Side-Chain Changes in a Nanobody Designed Against Arsenate Reductase ArsC

The target was ArsC from Gammaproteobacteria, an enzyme that reduces arsenate to arsenite. The binder was a 112-residue nanobody, numbered here sequentially along its chain rather than by an antibody scheme. All structures and binding outcomes below were computed, and none was measured in an experiment.

Target sequence: MMTKKILFLCTGNSCRSQMAHGWANALKLPEFEFYSAGIERHGINPHAVKVMLEAGVDISDHQSQLLSEFDNIEFDLIFSVCDKASKTCPNNIGSAKMICHQFDDPPALALNITDPERQLDCYRAVRDQIQQWISQLPRQLAGI

Starting nanobody sequence: EVQLVESGGGLVQAGGSLRLSCVASGIILSNKWLAWYRQPPGNERDWVATIQDDLTNYADSVKGRFTVSRDNAKNTLYLQMNSLEPEDTATYYCWDYDNNIWGQGTLVTVSS

A model of the two together, with the target as the first chain:
């Protein structure tokens, strides 16, 4: 049985795509392989690791990876999970179909917040929104 | 105006140590998502280390040898580099994610 290869893409592969990657792996769907990457490599965001662990998903061993590092992989589907402000979503990258599902940027939400716990709440909110979306993913992937 | 200025680079023999500094003006570094990058000769810039509040993360190639830290009173980000190897030769940059601002870089040359 051939597995389907699904990529979560954002700018730096530090926060939203890593959260999505972690939640998707937690679904334990053996017919799928989940990946994440960025256009740039920013390193995994420490607050993202912390809030995912609070929710029972350990992404501390994840690495920020460039999309170009996967040139030898043909993805069946790519989710762009970046920036709500982006108006442009290409229909594909190579042969892979691309779907944009935008989320707020937790670092941007936390930019002017000085209270550490309230900073983390920005990350928790996006973590939970991504969890909700990923919980529906098996239904969305059924048509692939 | 917001500026980041790196310093502390130089020539060092393999096995040696250096401490890089990144002094910020026009912004306060506390609570910021800050990073060090390096650009080896003839290669692209690549991520080295991150600090956010008191949490840190490192590229695999530098774990256990490099330590990132911040002195809020001096508004300065540091990179302590120990057990340096010739492969660490690069121009090192600090980066403030929130303002998308880079410093000018400081050259580190590690000789064998």
């Amino acid at each position: 049985m051939m597995t389907k290869k699904i990529l979560f893409l954002c700018t730096g592969n530090s926060c939203r795509s890593q959260m999505a990657h972690g939640w998707a792996n937690a679904l334990k769907l053996p017919e799928f392989e989940f990946y994440s990457a960025g256009i740039e490599r920013h390193g995994i965001n420490p607050h993202a690791v912390k809030v995912m662990l609070e929710a029972g998903v350990d992404i501390s061993d994840h690495q920020s990876q460039l999309l170009s590092e996967f040139d030898n992989i043909e993805f069946d589907l790519i989710f762009s999970v970046c920036d709500k402000a982006s108006k442009t979503c290409p229909n594909n990258i190579g042969s892979a179909k691309m779907i944009c599902h935008q989320f707020d940027d937790p670092p941007a939400l936390a930019l002017n917040i000085t209270d550490p716990e309230r900073q983390l709440d920005c990350y928790r909110a996006v973590r939970d929104q991504i969890q909700q979306w990923i919980s529906q993913l098996p239904r969305q992937l059924a048509g692939i | 105006e917001v500026q980041l200025v790196e310093s502390g680079g130089g020539l060092v023999q393999a096995g040696g140590s250096l401490r890089l500094s990144c002094v910020a003006s026009g912004i306060i570094l506390s609570n910021k998502w800050l990073a060090w990058y390096r650009q080896p000769p003839g290669n692209e810039r690549d991520w080295v280390a991150t600090i956010q509040d008191d949490l840190t993360n490192y590229a695999d190639s530098v774990k256990g040898r490099f330590t990132v830290s911040r002195d809020n009173a001096k508004n300065t980000l540091y990179l302590q580099m120990n057990s340096l190897e010739p492969e660490d030769t690069a121009t090192y940059y600090c980066w403030d994610y929130d303002n998308n601002i880079w410093g000018q870089g400081t050259l580190v040359t590690v000789s064998s």

The site centered on a target loop running from Arg41 to Asn45 and the helix that follows it, bearing Pro46, His47 and Lys50. A second patch extended from Pro107 and Leu111 to Tyr123. In the starting model, the nanobody framework met the loop: its Asp46 formed a salt bridge with target Arg41, and its Trp47 lay against target His42 and Gly43. CDR2 covered the start of the helix, while CDR1 and CDR3 reached between the loop and the second patch. Each variant was made from, and compared with, the best design so far, called the baseline.

1. W95Q, in CDR3, appeared beneficial to predicted binding. Binder Trp95 had rested against target His42, whereas the smaller, polar glutamine made no lasting contact. Elsewhere, binder Tyr97 gained a hydrogen bond to His42, the backbone of binder Asn31 gained one to target Gln119, and binder Asp46 packed against target Arg41. Binder Tyr37 lost its bond to the Arg41 backbone. Removing the bulky ring may have let the neighboring residues settle more favorably. This variant became the baseline.

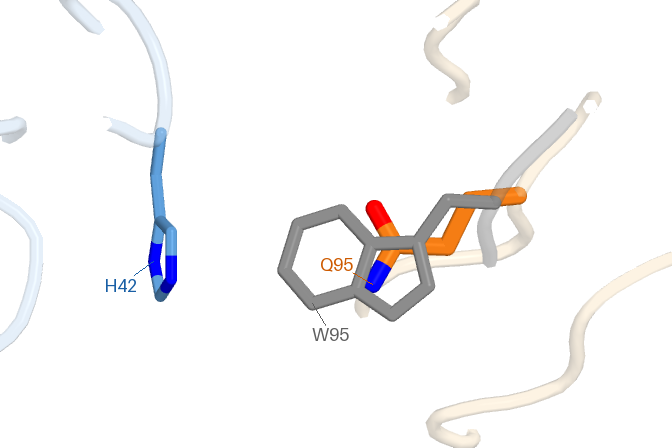
W95Q is shown beside target His42, with the old side chain in gray, the new one in orange and target residues in blue. Only one of the repeated predictions is pictured each time, with dashes for its possible hydrogen bonds; some don't hold up in repeat predictions, and the text doesn't count them.

2. Taken on its own, D98N in CDR3 appeared to disfavor binding in the model. Binder Asp98 had packed against target Leu111, but asparagine only grazed Leu111 and Pro107, and the hydrogen bond from binder Tyr97 to target His42 disappeared. The two side chains are nearly the same size, so the loss of charge may have shifted the loop. Asp98 was kept.

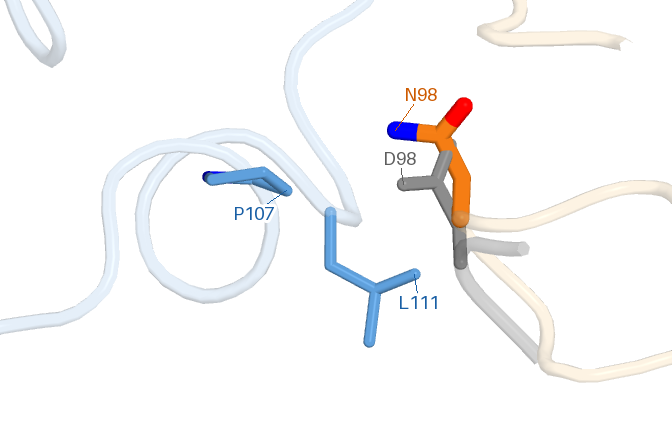
D98N is shown with target Pro107 and Leu111.

3. W33L, Q52A and D98N together produced much looser predicted binding than the baseline. No reliable complex was modelled. In the baseline, Trp33 of CDR1 had touched target Ser14, Asn45 and Pro107, while Gln52 of CDR2 had hydrogen-bonded to target Asn45, Tyr123 and the His47 backbone. Shrinking both while also altering Asp98 disturbed all three CDRs, so no one change could be blamed. None was adopted.

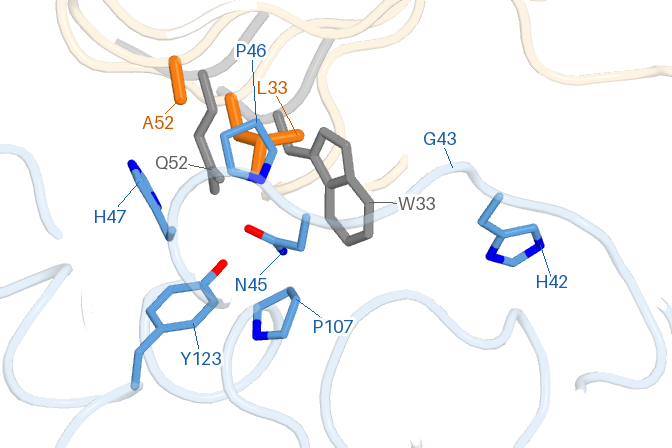
Q52A and W33L are shown with target His42, Asn45, Pro46, His47, Pro107 and Tyr123.

4. One would expect the variant carrying Q52A and D98N to bind the target far more weakly than the baseline. Even with binder Trp33 in place, the model found no dependable binding position. Alanine cannot make the side-chain hydrogen bonds of Gln52, and this loss may have compounded the cost of D98N. The baseline stood.

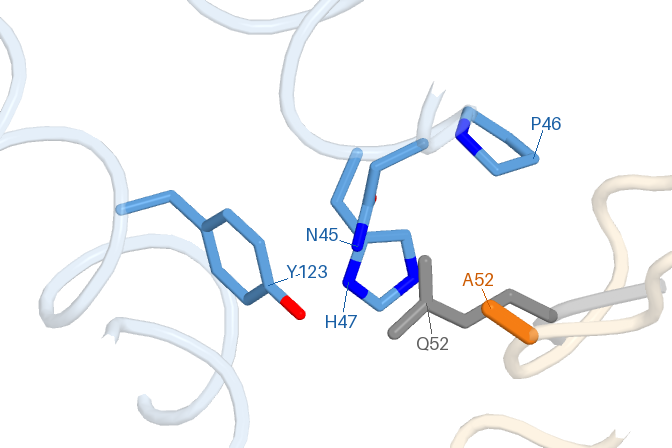
Q52A is shown with target Asn45, Pro46, His47 and Tyr123.

5. T50D, in CDR2, appeared highly detrimental to predicted binding. Binder Thr50 had packed against target Pro46, and with aspartate the placement of the nanobody became uncertain. Threonine offers a methyl group to the nonpolar proline ring, whereas a carboxylate there would probably have to shed water with little compensation. Thr50 was retained.

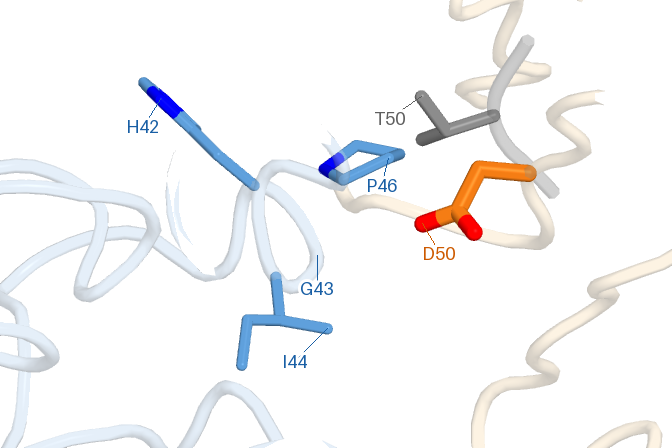
T50D is shown with target His42, Gly43, Ile44 and Pro46.

6. By itself, L55N in CDR2 was predicted to disfavor binding strongly. Binder Leu55 had lain against target Pro46 and Lys50, and the asparagine variant gave no convincing complex. A proline ring and the hydrocarbon stem of a lysine form a largely nonpolar surface, which a short amide presumably covered poorly. The change was dropped.

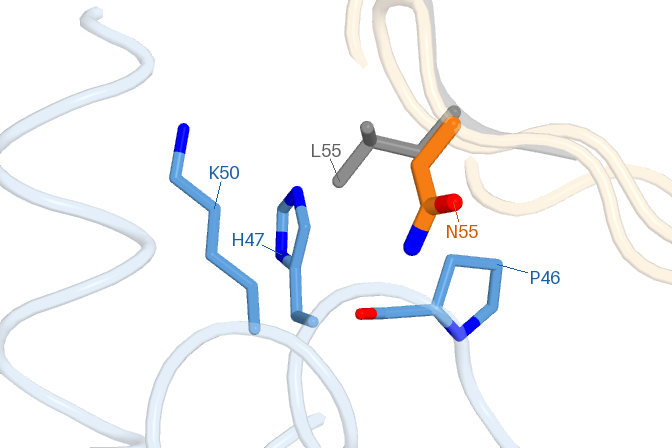
L55N, superimposed on the baseline pose, is shown with target Pro46, His47 and Lys50.

7. L55Y produced much looser computed binding than the baseline. Again no trustworthy arrangement emerged. Tyrosine has ample nonpolar surface to offer target Pro46 and Lys50, but its ring is longer and flatter than leucine. Taken with the asparagine result, this suggested that shape mattered as well as polarity. Leu55 stayed.

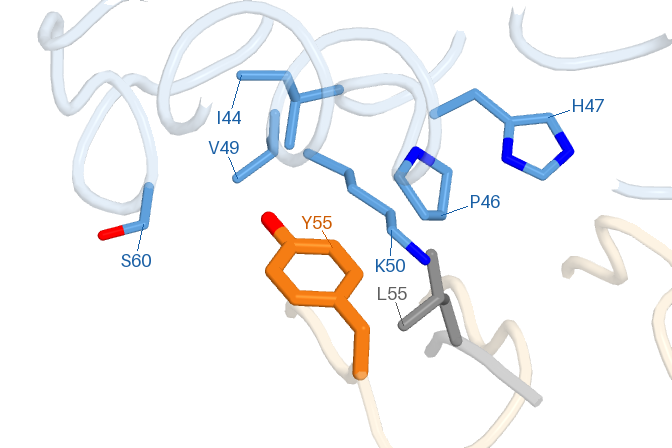
L55Y is shown with target Ile44, Pro46, His47, Val49, Lys50 and Ser60.

8. The CDR2 variant combining Q52L, T56Y and N57M would be expected to bind far more weakly than the baseline. It could not be placed on the target with confidence. Binder Gln52 and Asn57 had supplied hydrogen bonds, the latter to the backbone of target Ile44, while binder Thr56 had only brushed target Pro46. Replacing two polar side chains with nonpolar ones and adding a large ring may have spoiled the fit, although the effects could not be separated. The baseline was unchanged.

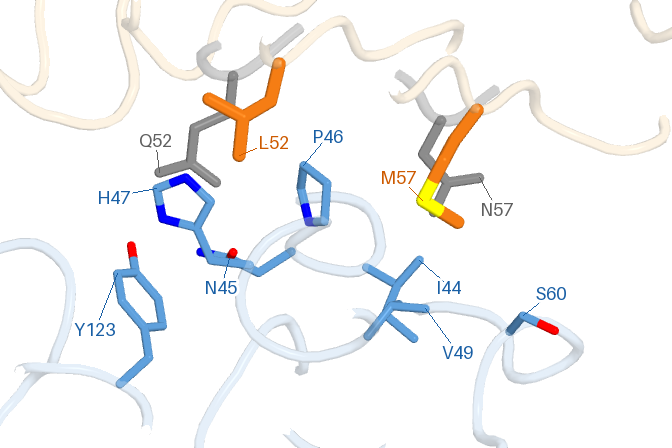
Q52L and N57M are shown with target Ile44, Asn45, Pro46, His47 and Tyr123.

9. N31L, L55N and N57D together appeared very detrimental to predicted binding. The model yielded no credible complex. L55N had already done as much alone, so little could be learned about its companions. Binder Asn31, in CDR1, had bonded to target Gln119 through its backbone, which leucine could in principle also do. Aspartate at binder position 57 would lack the amide donor that asparagine could offer the target Ile44 backbone. All three were discarded.

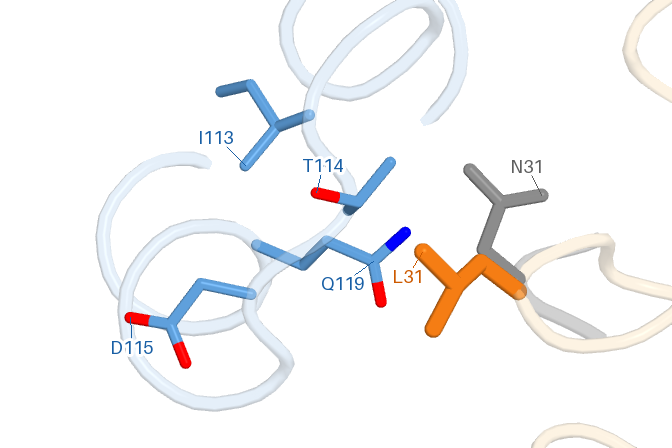
N31L, superimposed on the baseline pose, is shown with target Ile113, Thr114, Asp115 and Gln119.

10. Taken together, I28T, W33Y and N99G were predicted to disfavor binding strongly. No well-defined complex resulted. Binder Ile28 had made no persistent contact, and binder Asn99 had scarcely reached target Leu111, leaving Trp33 as the only substantial contact altered. Its replacement may have been responsible, but the other two changes could have affected the conformations of CDR1 and CDR3. The baseline was kept.

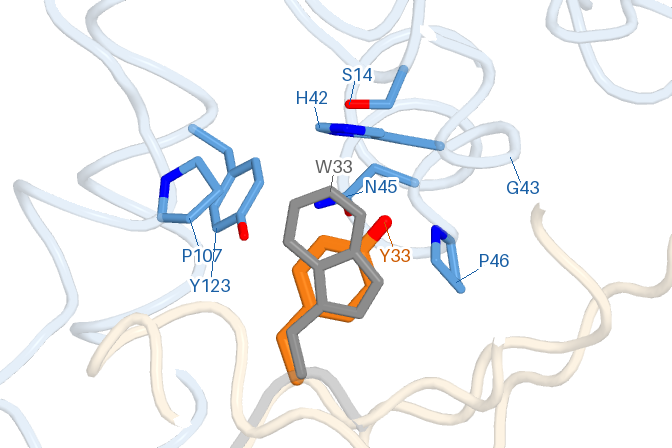
W33Y is shown with target Ser14, His42, Asn45, Pro46, Pro107 and Tyr123.

11. W33L, Q52A and N57S together produced tighter predicted binding than the baseline. Binder Leu33 kept only the contact with target Pro107, and binder Ala52 gave up the glutamine's hydrogen bonds while still touching target His47. Binder Ser57 preserved the bond to the target Ile44 backbone and also packed against Ile44 and Pro46. Binder Asp53 exchanged its hydrogen bond to His47 for packing against target Pro116. Three smaller side chains may have allowed a closer fit. Variant 3 had differed only in carrying D98N instead of N57S, so the effect of W33L and Q52A evidently depended on their context. All three changes entered the baseline.

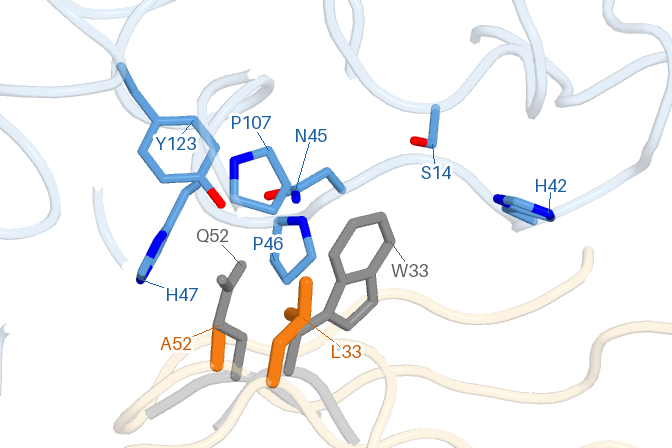
W33L and Q52A are shown with target Ser14, His42, Asn45, Pro46, His47, Pro107 and Tyr123.

12. With L33W and A52L, one would expect the nanobody to bind much more weakly than the baseline. Binder Trp33 regained target Ser14 and Asn45, binder Leu52 touched target Pro46 as well as His47, and binder Asp53 recovered its bond to His47. However, Asp53 left target Pro116, and binder Asn31 lost both target Thr114 and Gln119. The added bulk seemed to make local contacts at the price of holding the nanobody off the second patch. Neither change was kept.

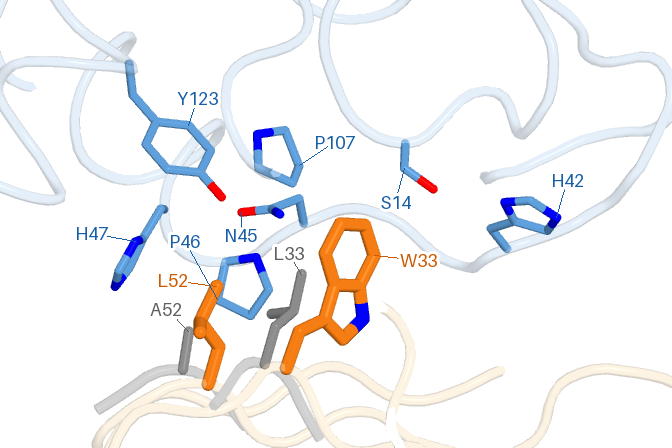
L33W and A52L are shown with target Ser14, His42, Asn45, Pro46, His47, Pro107 and Tyr123.

13. L55F appeared strongly detrimental to computed binding. As with tyrosine, no reliable complex replaced the one in which binder Leu55 met target Pro46 and Lys50. Phenylalanine lacks the tyrosine hydroxyl, so the aromatic ring itself was the likelier difficulty in both cases. Leucine remained.

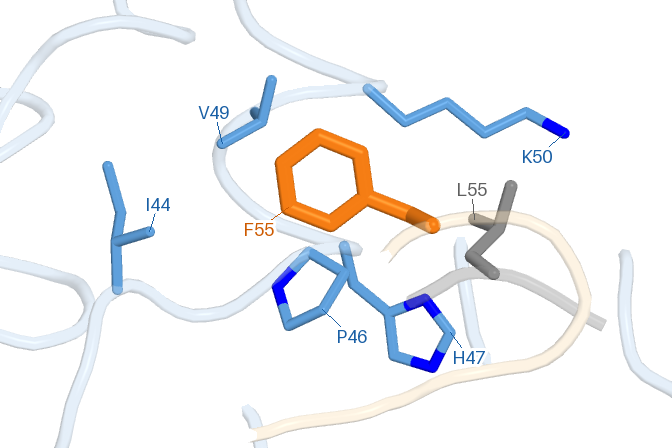
L55F is shown with target Ile44, Pro46, His47, Val49 and Lys50.

14. As a pair, L55V and T56G were predicted to disfavor binding greatly. The position of the nanobody was left unresolved. Valine is aliphatic like leucine, but it is shorter and may not have reached target Pro46 and Lys50. Glycine removed only a marginal contact with Pro46, though it could also have loosened CDR2. The pair was set aside.

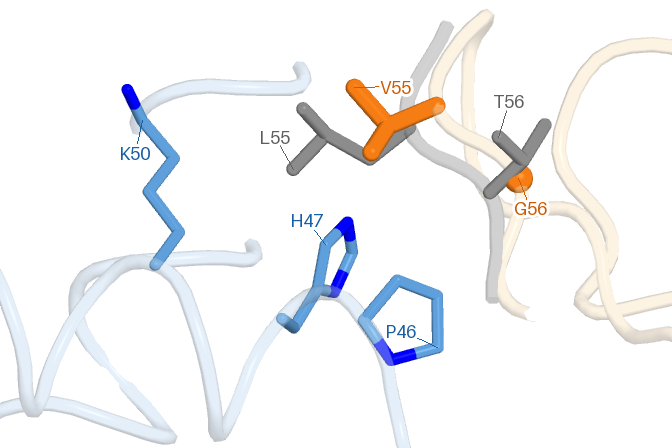
L55V and T56G, superimposed on the baseline pose, are shown with target Pro46, His47 and Lys50.

15. N31R produced looser predicted binding than the baseline. Binder Arg31 kept the contact with target Thr114 and the backbone bond to Gln119, and it also reached Pro116. Binder Asp53 lost Pro116 and bonded to target His47 instead, binder Ala52 gained target Pro46, and binder Tyr97 lost its bond to target His42. The long arginine may have displaced Asp53, which had made the same switch in variant 12. Asn31 was retained.

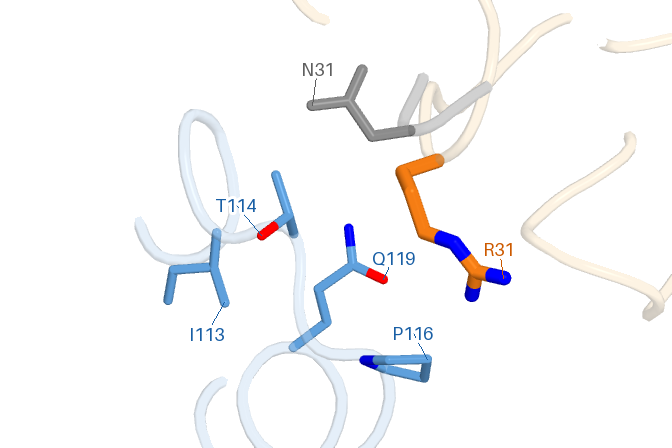
N31R is shown with target Ile113, Thr114, Pro116 and Gln119.

16. One would expect the variant with T56G and Y97S to bind more tightly than the baseline. Binder Gly56, like threonine, hardly touched target Pro46. Binder Tyr97 had hydrogen-bonded to target His42 and packed against His42 and Pro107, whereas serine made no lasting contact. Binder Ala52 gained packing against Pro46 as binder Leu55 lost it. These contacts did not explain the improvement, and neither change could be credited alone. Both were carried forward, and the tolerance of glycine here made valine the likelier problem in variant 14.

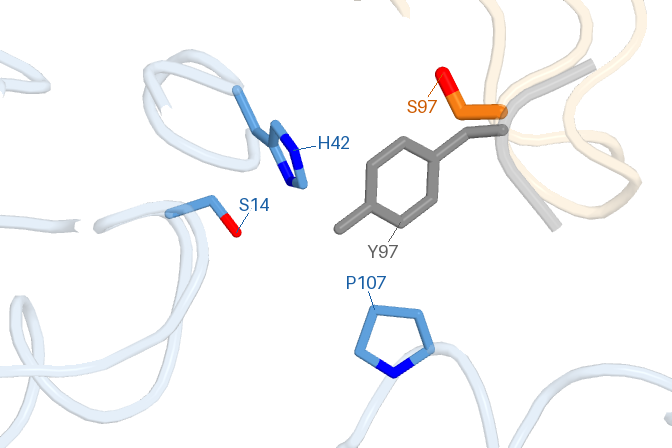
Y97S is shown with target Ser14, His42 and Pro107.

17. L33I and D98G together appeared highly detrimental to predicted binding. No dependable complex was obtained. In this baseline, binder Leu33 only skimmed target Asn45 and Pro46, while binder Asp98 still packed against target Leu111. Glycine would remove that packing and make CDR3 more flexible, a plausible cause given the D98N result, although the different branching of isoleucine might also have contributed. The baseline stood.

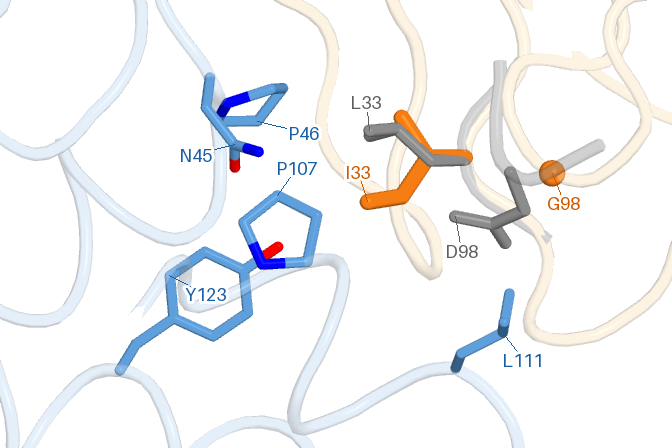
L33I and D98G, superimposed on the baseline pose, are shown with target Asn45, Pro46, Pro107, Leu111 and Tyr123.

The best design was therefore variant 16, which differed from the start by W33L, Q52A, T56G, N57S, W95Q and Y97S. It was predicted to bind far better than the starting nanobody, and its interface was modelled with confidence.

Final nanobody sequence: EVQLVESGGGLVQAGGSLRLSCVASGIILSNKLLAWYRQPPGNERDWVATIADDLGSYADSVKGRFTVSRDNAKNTLYLQMNSLEPEDTATYYCQDSDNNIWGQGTLVTVSS

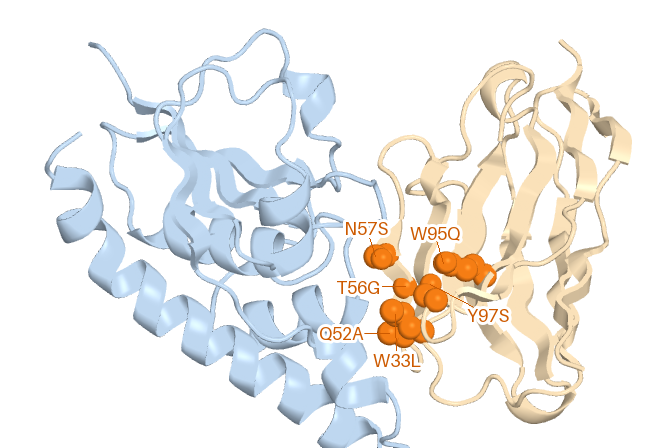
The final complex is shown with the target in pale blue, the binder in pale orange and the side chains that differ from the start as orange spheres.

Against this target, the predictions favored a compact CDR2 fitted to the loop and helix around target Pro46. Binder Thr50 and Ala52 packed against that proline, with Ala52 also touching target His47. A small hydroxyl side chain, binder Ser57, bonded to the target Ile44 backbone, and a medium aliphatic one, binder Leu55, lay against target Lys50. On the second patch, the models favored binder Asn31 against target Thr114 and Gln119, Asp53 against target Pro116, and Asp98 against target Leu111. The framework contributed an acidic Asp46 for target Arg41, an aromatic Trp47 for target His42 and Gly43, and Asp60 for target Gln63, although these three positions were never varied.

The predictions disfavored aspartate at binder position 50, every replacement tried for Leu55 or Asp98, arginine at position 31, and restoring bulk at positions 33 and 52 together. Every retained change made a side chain smaller, and three removed aromatic rings, though only W95Q was tested alone. On this surface, the models preferred modest side chains that let the nanobody meet both patches over larger ones that added local contacts.